The target is the iron-sulfur cluster assembly protein CyaY from Colwellia.

Target sequence: MNDSQYNLLADEIILQIEEAIEDCGTDIDYEGVGGMLTLTFKSGSKVIINKQAPLQEIWVATKFNGHHFQCEDGQWTDKRGGGELWQFLSKAISIQADTEITISAG

Starting nanobody, numbered sequentially along the chain: EVQLVESGGGLVQAGGSLGLSCSASGLTGIIDYMGWYRQAPGKQREFVARIFSDGDTDYADTVKGRFTISRDNAKNTVYLQMNSLKPEDTAVYYCSSLLILEGQYWGQGTLVTVSS

Folding the sequences together gives this model.
């Protein structure tokens, strides 16, 4: 995957995450700056989603851990235990929002 | 304040070896990984190697089998042993640390020149 393809896929997934958070029915603040999306929960805790272009990864930092997602065949996966991105985000966001939230690409 | 200071750069002949070190201070958060990047003149910064908090390591394909990353937790220091150096390894090498919920920190870099 070349740099241009990575940036398109990474920008697309970050936009999809923003839209899913806006539509999820729970009041989660979000702010996107320079390829970094920050979610802020009522408790003040955060989740950060950030582009890592030299690695062609998406980094997701929760309150406790960081996860590194790579795109293969249109799917973002963390091979070090995070699994598929949307399933991972749904779980992480649910924990930090203290309520069950499921988000998806669409 | 997080500070990363590289040392060990210099001039070395092709086929030679060189060891870099990075001393970290002011670490205020949870470390995801520490690692090394490099930037040759006129090129983009590229990943070289990283060591995660659990000790797992990851290497760029261009350096696998030649470079080894290691860590001394007691000294908050990360090392990069570079063997079988090639002229294309010539670059400024940057230490980096990725901290959970804080992001990425960078050292000032140390120059490695590999002569043919």
């Amino acid at each position: 995957m070349n740099d241009s393809q990575y940036n398109l896929l990474a920008d697309e997934i970050i936009l999809q995450i923003e839209e899913a958070i806006e539509d999820c029915g729970t009041d989660i603040d979000y702010e996107g700056v320079g390829g970094m999306l920050t979610l802020t929960f009522k408790s003040g805790s955060k989740v950060i989603i950030n582009k890592q272009a030299p690695l062609q990864e998406i980094w997701v930092a929760t309150k406790f851990n960081g996860h590194h997602f790579q795109c293969e065949d249109g799917q973002w996966t963390d091979k070090r235990g995070g699994g598929e991105l949307w399933q991972f985000l749904s779980k992480a966001i649910s924990i930090q929002a203290d309520t069950e939230i499921t988000i998806s690409a669409g | 304040e997080v500070q990363l200071v590289e040392s060990g750069g210099g001039l070395v002949q092709a086929g030679g070896s060189l060891g870099l070190s990075c001393s970290a201070s002011g670490l205020t958060g949870i470390i995801d990984y520490m690692g090394w990047y490099r930037q040759a003149p006129g090129k983009q910064r590229e990943f070289v190697a990283r060591i995660f908090s659990d000790g797992d390591t990851d290497y760029a394909d261009t350096v696998k089998g030649r470079f080894t990353i290691s860590r001394d937790n007691a000294k908050n220091t990360v090392y990069l042993q570079m063997n079988s150096l090639k002229p294309e390894d010539t670059a400024v090498y940057y230490c980096s640390s990725l901290l959970i919920l804080e992001g990425q920190y960078w050292g000032q870099g140390t120059l490695v020149t590999v002569s043919s």

All structures here are predicted, and the binding outcomes are computed from their interfaces rather than measured.

The first mutant changes R to Q at position 50, in the binder's CDR2. R50 forms a salt bridge with target E57, hydrogen-bonds to H68 and lies against L55. The mutant comes out far behind in the prediction, and no reliable bound structure emerges. Glutamine is shorter and uncharged, so the loss of the salt bridge is a likely cause.

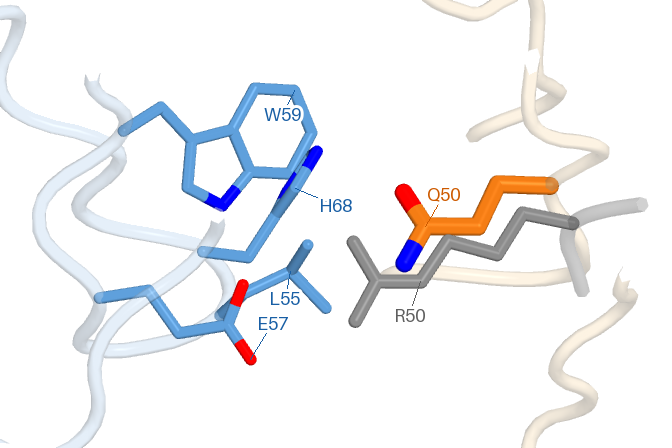
R to Q at position 50, with the old side chain in gray, the new one in orange, and target L55, E57, W59 and H68 in blue. In every panel, a dashed line is a polar contact in that particular model; the text goes by what most predictions agree on, which may be fewer bonds.

The next mutant combines F to Y at position 52, in CDR2, with L to I at position 101, in CDR3. F52 rests on target H68 and R80, while L101 touches K46, I48, A61, T62 and K63. Predicted binding is reduced. Y52 keeps the phenylalanine's contacts, but I101 makes no consistent contact with the target. This casts suspicion on the isoleucine, although the pair does not isolate it.

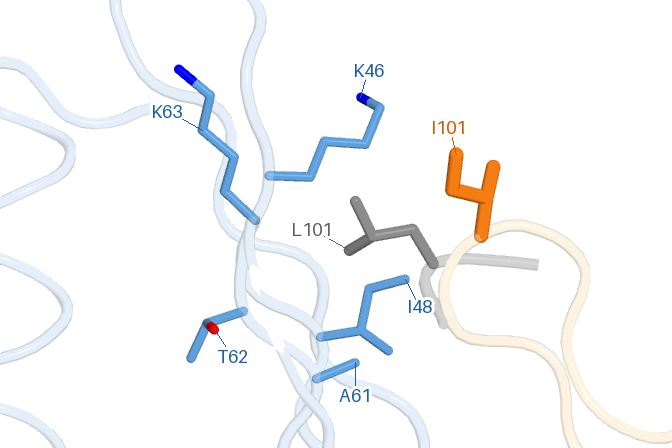
L to I at position 101, with target K46, I48, A61, T62 and K63.

D to S at position 54 alters a CDR2 residue that forms a salt bridge with target R80. The mutant comes out behind in the prediction. S54 has no stable partner, while binder D58 leaves the vicinity of the like-charged target E57 and pairs with R80. That substitute bridge apparently does not make up for the original.

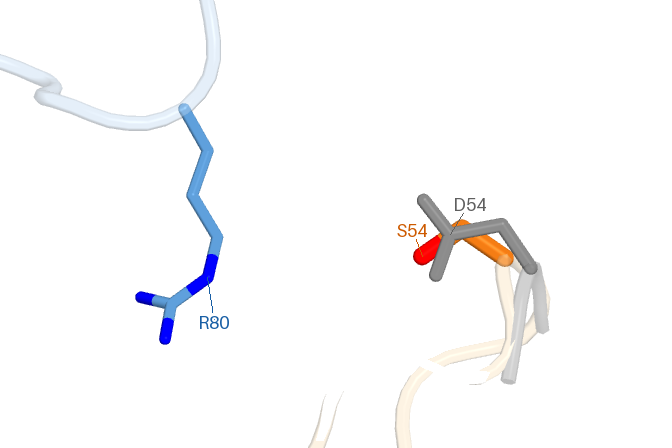
D to S at position 54, with target R80.

In CDR3, I to V at position 100 shortens a side chain that lies against target N65. Predicted binding is improved, and this mutant becomes the parent sequence. V100 still touches N65, so the contacts do not explain the gain.

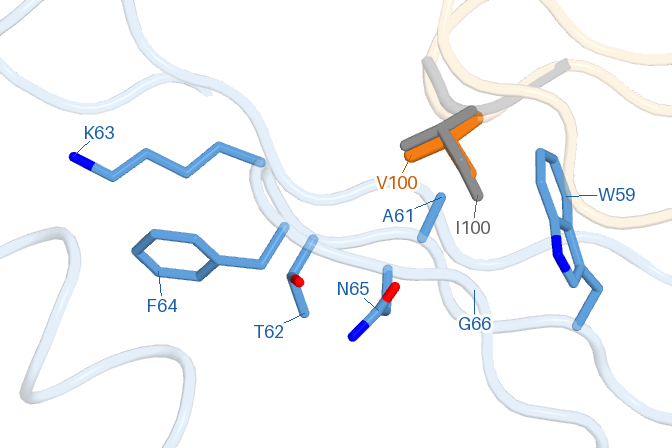
I to V at position 100, with target W59 and A61 through G66.

Two aromatic residues change together: Y to H at position 33, in CDR1, and F to W at position 52. Both original rings touch target H68, and F52 also meets R80. The mutant falls far behind in the prediction, with no dependable placement on the target. Altering both neighbors of H68 may disrupt their shared packing, but either mutation could be responsible.

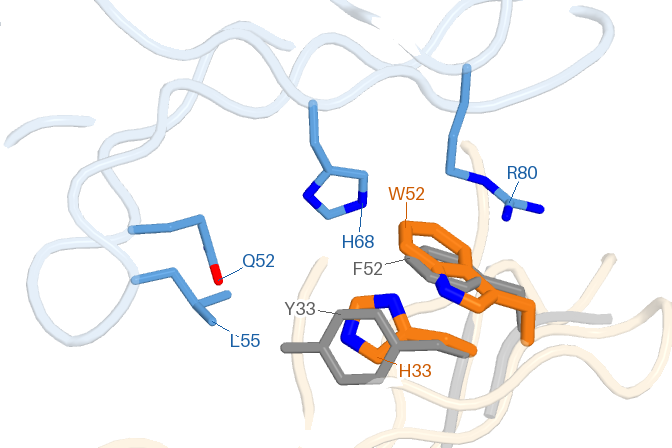
Y to H at position 33 and F to W at position 52, with target Q52, L55, H68 and R80.

Another pair joins F to L at position 52 with L to W at position 98, in CDR3. In the parent sequence, F52 contacts target H68 and R80, and L98 sits against W59. Predicted binding is greatly reduced, and the modelled complex is too uncertain to interpret. Leucine may be a poor substitute for a flat ring beside R80, or tryptophan may be too bulky beside W59.

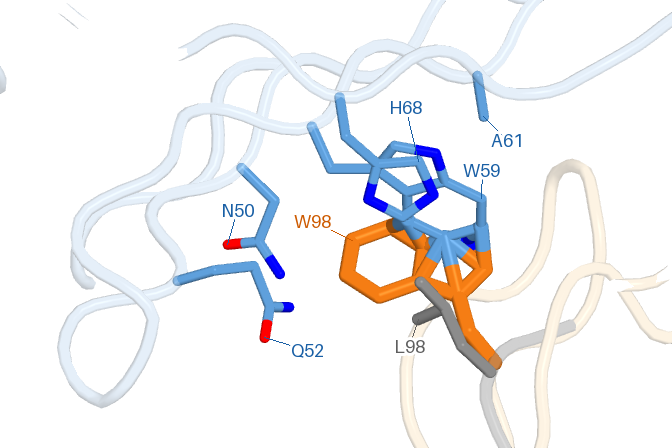
L to W at position 98, with target N50, Q52, W59, A61 and H68.

L to A at position 101 trims the leucine that reaches target K46, I48 and A61 through K63. This mutant comes out behind in the prediction. A101 only grazes I48. In this parent sequence, the leucine probably contributes by covering nonpolar surface, including the hydrocarbon portions of the lysines.

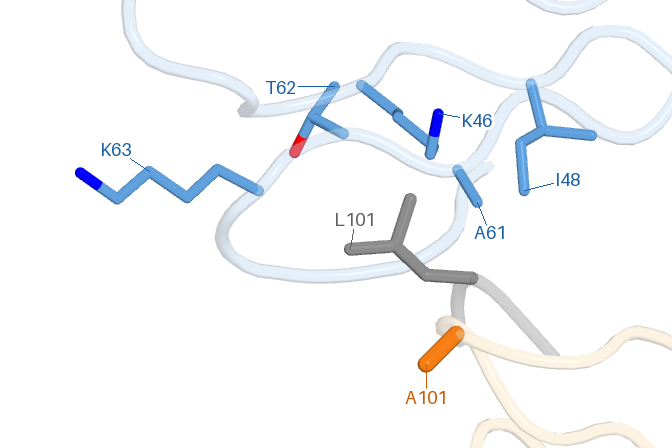
L to A at position 101, with target K46, I48, A61, T62 and K63.

F to H at position 52 is paired with G to N at position 103, in CDR3. F52 lies against target H68 and R80, whereas G103 just brushes W59. Predicted binding is sharply reduced, and no convincing complex forms in the model. The smaller, more polar ring may pack less well, or the loop may need glycine's flexibility. The two effects cannot be separated.

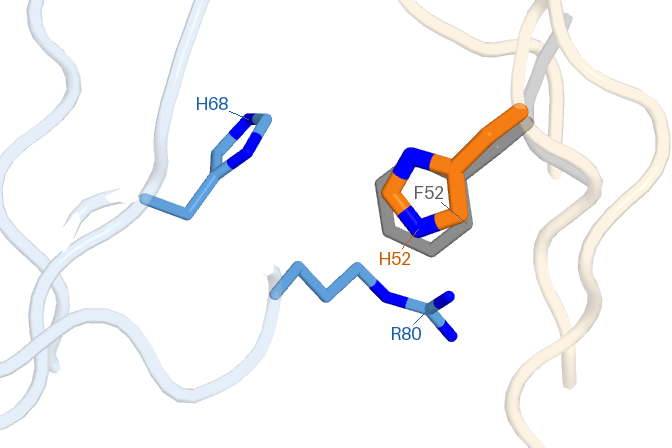
F to H at position 52, with target H68 and R80.

Y to E at position 33 puts an acidic side chain in place of the ring that rests on target H68. The mutant comes out far ahead in the prediction and becomes the parent sequence. E33 hydrogen-bonds to H68, while binder D32 and R50 give up their bonds to it. D32 now packs against target W59 and bonds to the backbone of G66, and V100 reaches K63. A carboxylate is a good partner for a histidine N–H, and supplying one here probably frees D32 to settle into a better position.

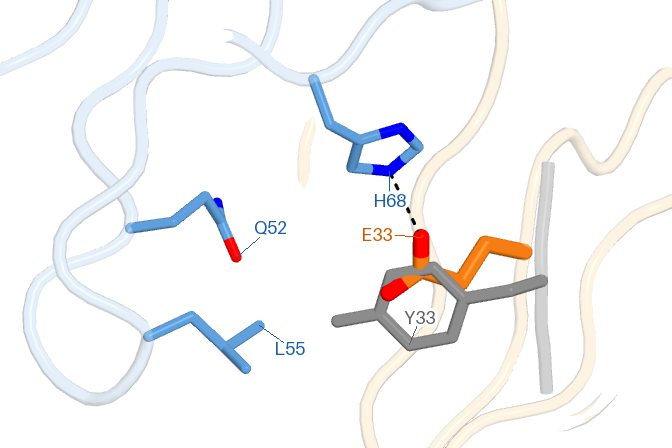
Y to E at position 33, with target Q52, L55 and H68.

F to Y at position 52 returns, this time with V to L at position 100. F52 touches target H68 and R80, and V100 touches K63 and N65. Predicted binding is improved, so both mutations pass into the parent sequence. Y52 contacts R80 alone, while L100 lies against A61, F64 and N65. Leucine's shape may suit this partly nonpolar patch, though neither mutation can be credited separately.

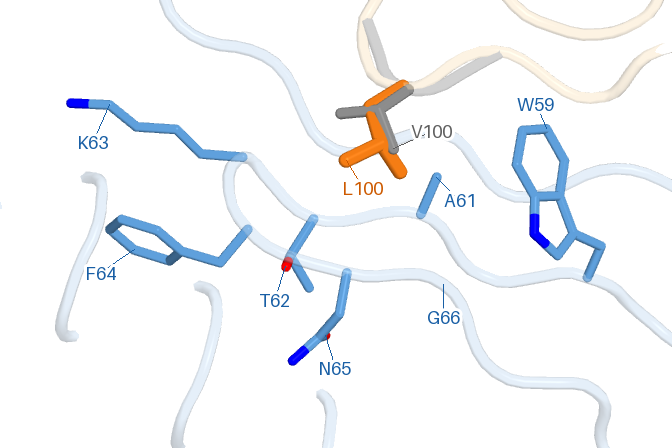
V to L at position 100, with target W59 and A61 through G66.

The following mutant carries D to L at position 32, in CDR1, and D to R at position 54. D32 hydrogen-bonds to target W59 and the G66 backbone and packs against both residues, while D54 pairs with R80. It comes out far behind in the prediction, without a trustworthy binding arrangement. Both changes are plausible causes: a leucine side chain cannot form hydrogen bonds, and arginine brings positive charge toward the positive R80.

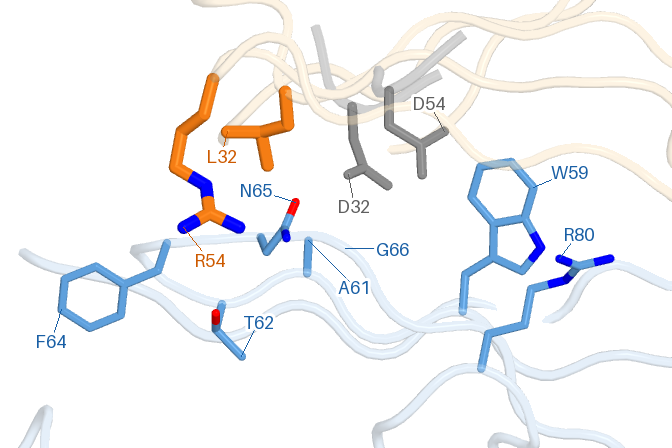
D to L at position 32 and D to R at position 54, with target W59, A61, T62, F64, N65, G66 and R80.

D to N at position 32 keeps the size of the residue bonded to target W59 and G66 but removes its charge. Predicted binding is reduced. N32 still rests on W59, yet makes neither hydrogen bond. Elsewhere, binder Q104 loses its bond to target N50, and L101 shifts from K46 to I48. Added packing by E33 and L100 does not compensate, which suggests that the carboxylate helps position the wider interface.

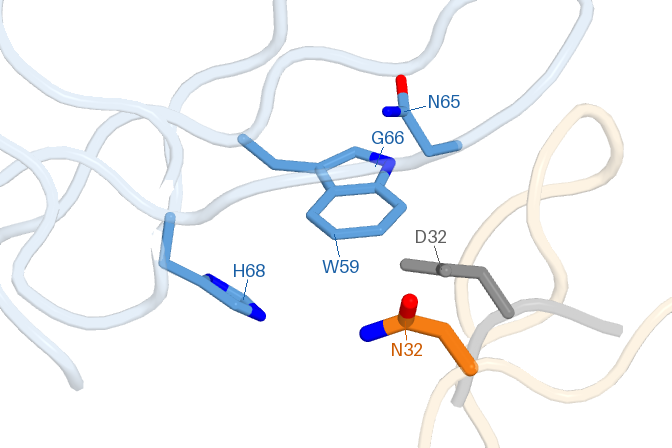
D to N at position 32, with target W59, N65, G66 and H68.

D to V at position 32 replaces the same hydrogen-bonding aspartate with a branched, nonpolar residue. This mutant lands far behind in the prediction. V32 touches target W59 without bonding to it or to G66. In CDR3, L100 leaves target F64, L101 moves from K46 to A61, and Q104 loses its bond to N50. Packing against W59 is apparently no replacement for the polar interactions.

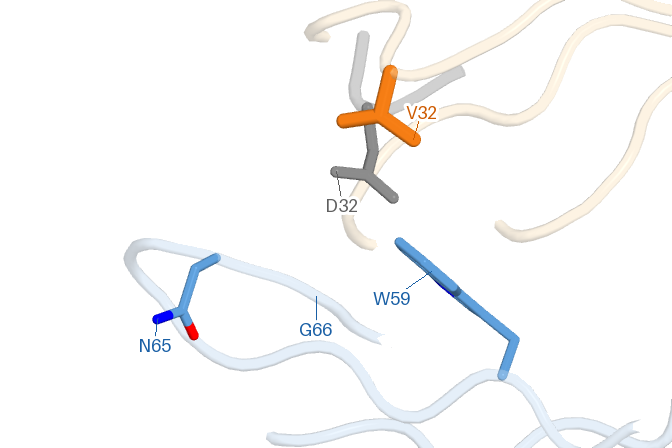
D to V at position 32, with target W59, N65 and G66.

Y to E at position 52 is combined with L to A at position 100. Y52 lies against target R80, and L100 covers A61, F64 and N65. Predicted binding is greatly reduced, and the model cannot place the binder with confidence. Glutamate could in principle pair with R80, but binder D54 and D56 already do so. Crowded negative charge, the missing ring or the shortened side chain at position 100 could each contribute.

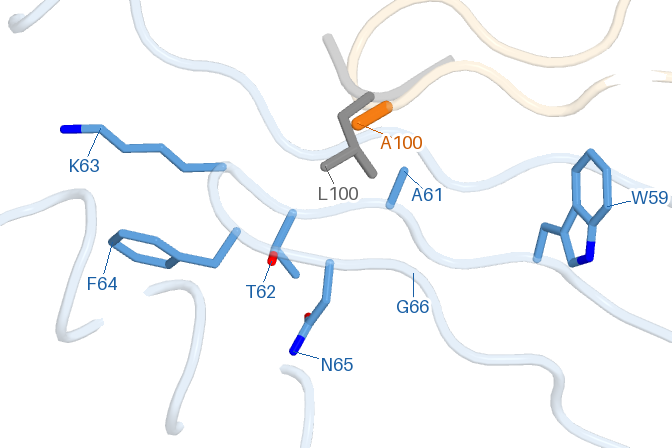
L to A at position 100, with target W59 and A61 through G66.

D to N at position 32 now appears alongside L to V at position 101. D32 bonds to target W59 and G66, and L101 in this parent sequence rests on K46. The mutant comes out behind in the prediction. N32 retains only its packing on W59, V101 skims I48, and the bond from binder Q104 to target N50 disappears. The asparagine alone also reduces predicted binding, so the valine need not be responsible.

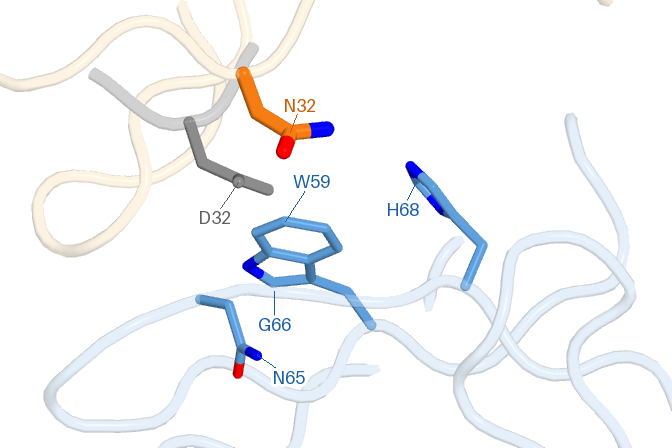
D to N at position 32, with target W59, N65, G66 and H68.

Y to W at position 52 and L to Y at position 98 enlarge the residues touching target R80 and W59, respectively. Predicted binding is strongly reduced. W52 stays against R80, and Y98 hydrogen-bonds to Q52 while packing on Q52, W59 and H68. However, binder D32 loses its hydrogen bonds to W59 and G66. The larger ring at position 98 may displace it, trading valuable interactions for weaker ones, although a role for W52 cannot be excluded.

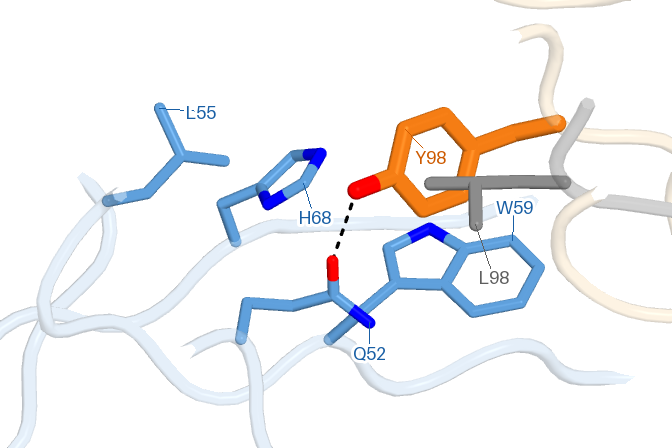
L to Y at position 98, with target Q52, L55, W59 and H68.

L to G at position 101 removes the side chain resting on target K46. Predicted binding is essentially unchanged, and the parent sequence is retained. G101 only lightly touches K46 and I48, and binder Q104 loses its bond to target N50. The contrast with the earlier alanine mutant may reflect the different parent sequence, in which L101 already covers less of the target. Glycine's flexibility may also offset the lost packing.

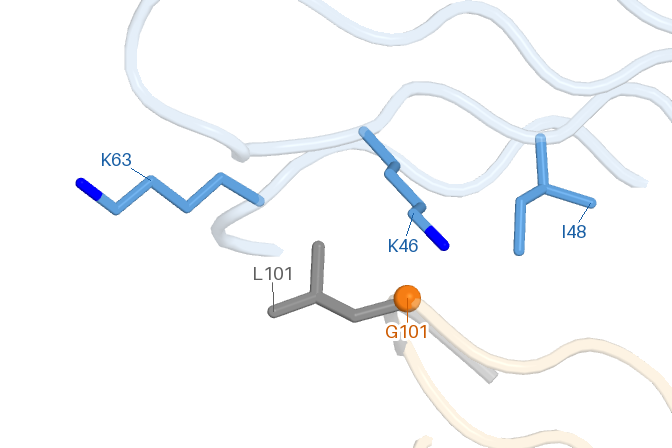
L to G at position 101, with target K46, I48 and K63.

The best design overall carries Y to E at position 33, F to Y at position 52 and I to L at position 100, the last by way of valine. It comes out far ahead of the starting nanobody in the prediction, and its interface is modelled with confidence.

Final sequence: EVQLVESGGGLVQAGGSLGLSCSASGLTGIIDEMGWYRQAPGKQREFVARIYSDGDTDYADTVKGRFTISRDNAKNTVYLQMNSLKPEDTAVYYCSSLLLLEGQYWGQGTLVTVSS

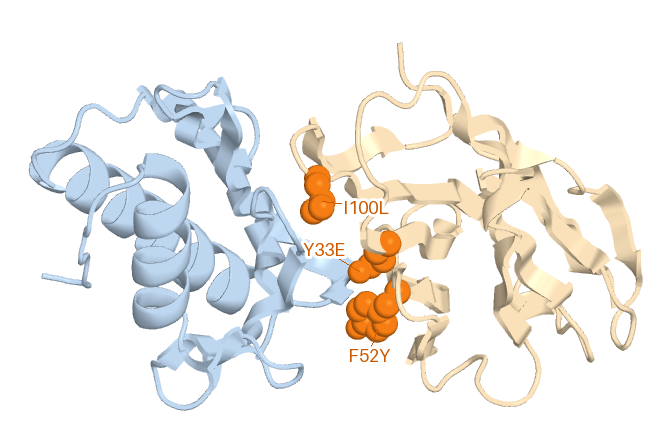
The whole final complex, with the target in pale blue, the binder in pale orange and the side chains that differ from the start as orange spheres.

Against this target, the predictions favor well-placed charged residues supported by moderate nonpolar packing. In CDR1, they favor aspartate at position 32, bonded to target W59 and the G66 backbone, and glutamate at position 33, bonded to H68. In CDR2, they favor arginine at position 50 opposite target E57, and aspartate at position 54 with a phenylalanine or tyrosine at position 52 beside R80. In CDR3, leucines at positions 98 and 100 suit target W59 and the patch of A61, F64 and N65, while position 101 appears less demanding in the final design.

The remaining contacts are not tested by mutation: binder D56 pairs with target R80, Q104 bonds to N50 and Q52, and framework Y37 and F47 rest on P54 and L55. The predictions argue most clearly against removing the charges at positions 32, 50 and 54. Large aromatics at position 98 and residues other than phenylalanine or tyrosine at position 52 also look unfavorable, though that evidence comes only from paired mutations.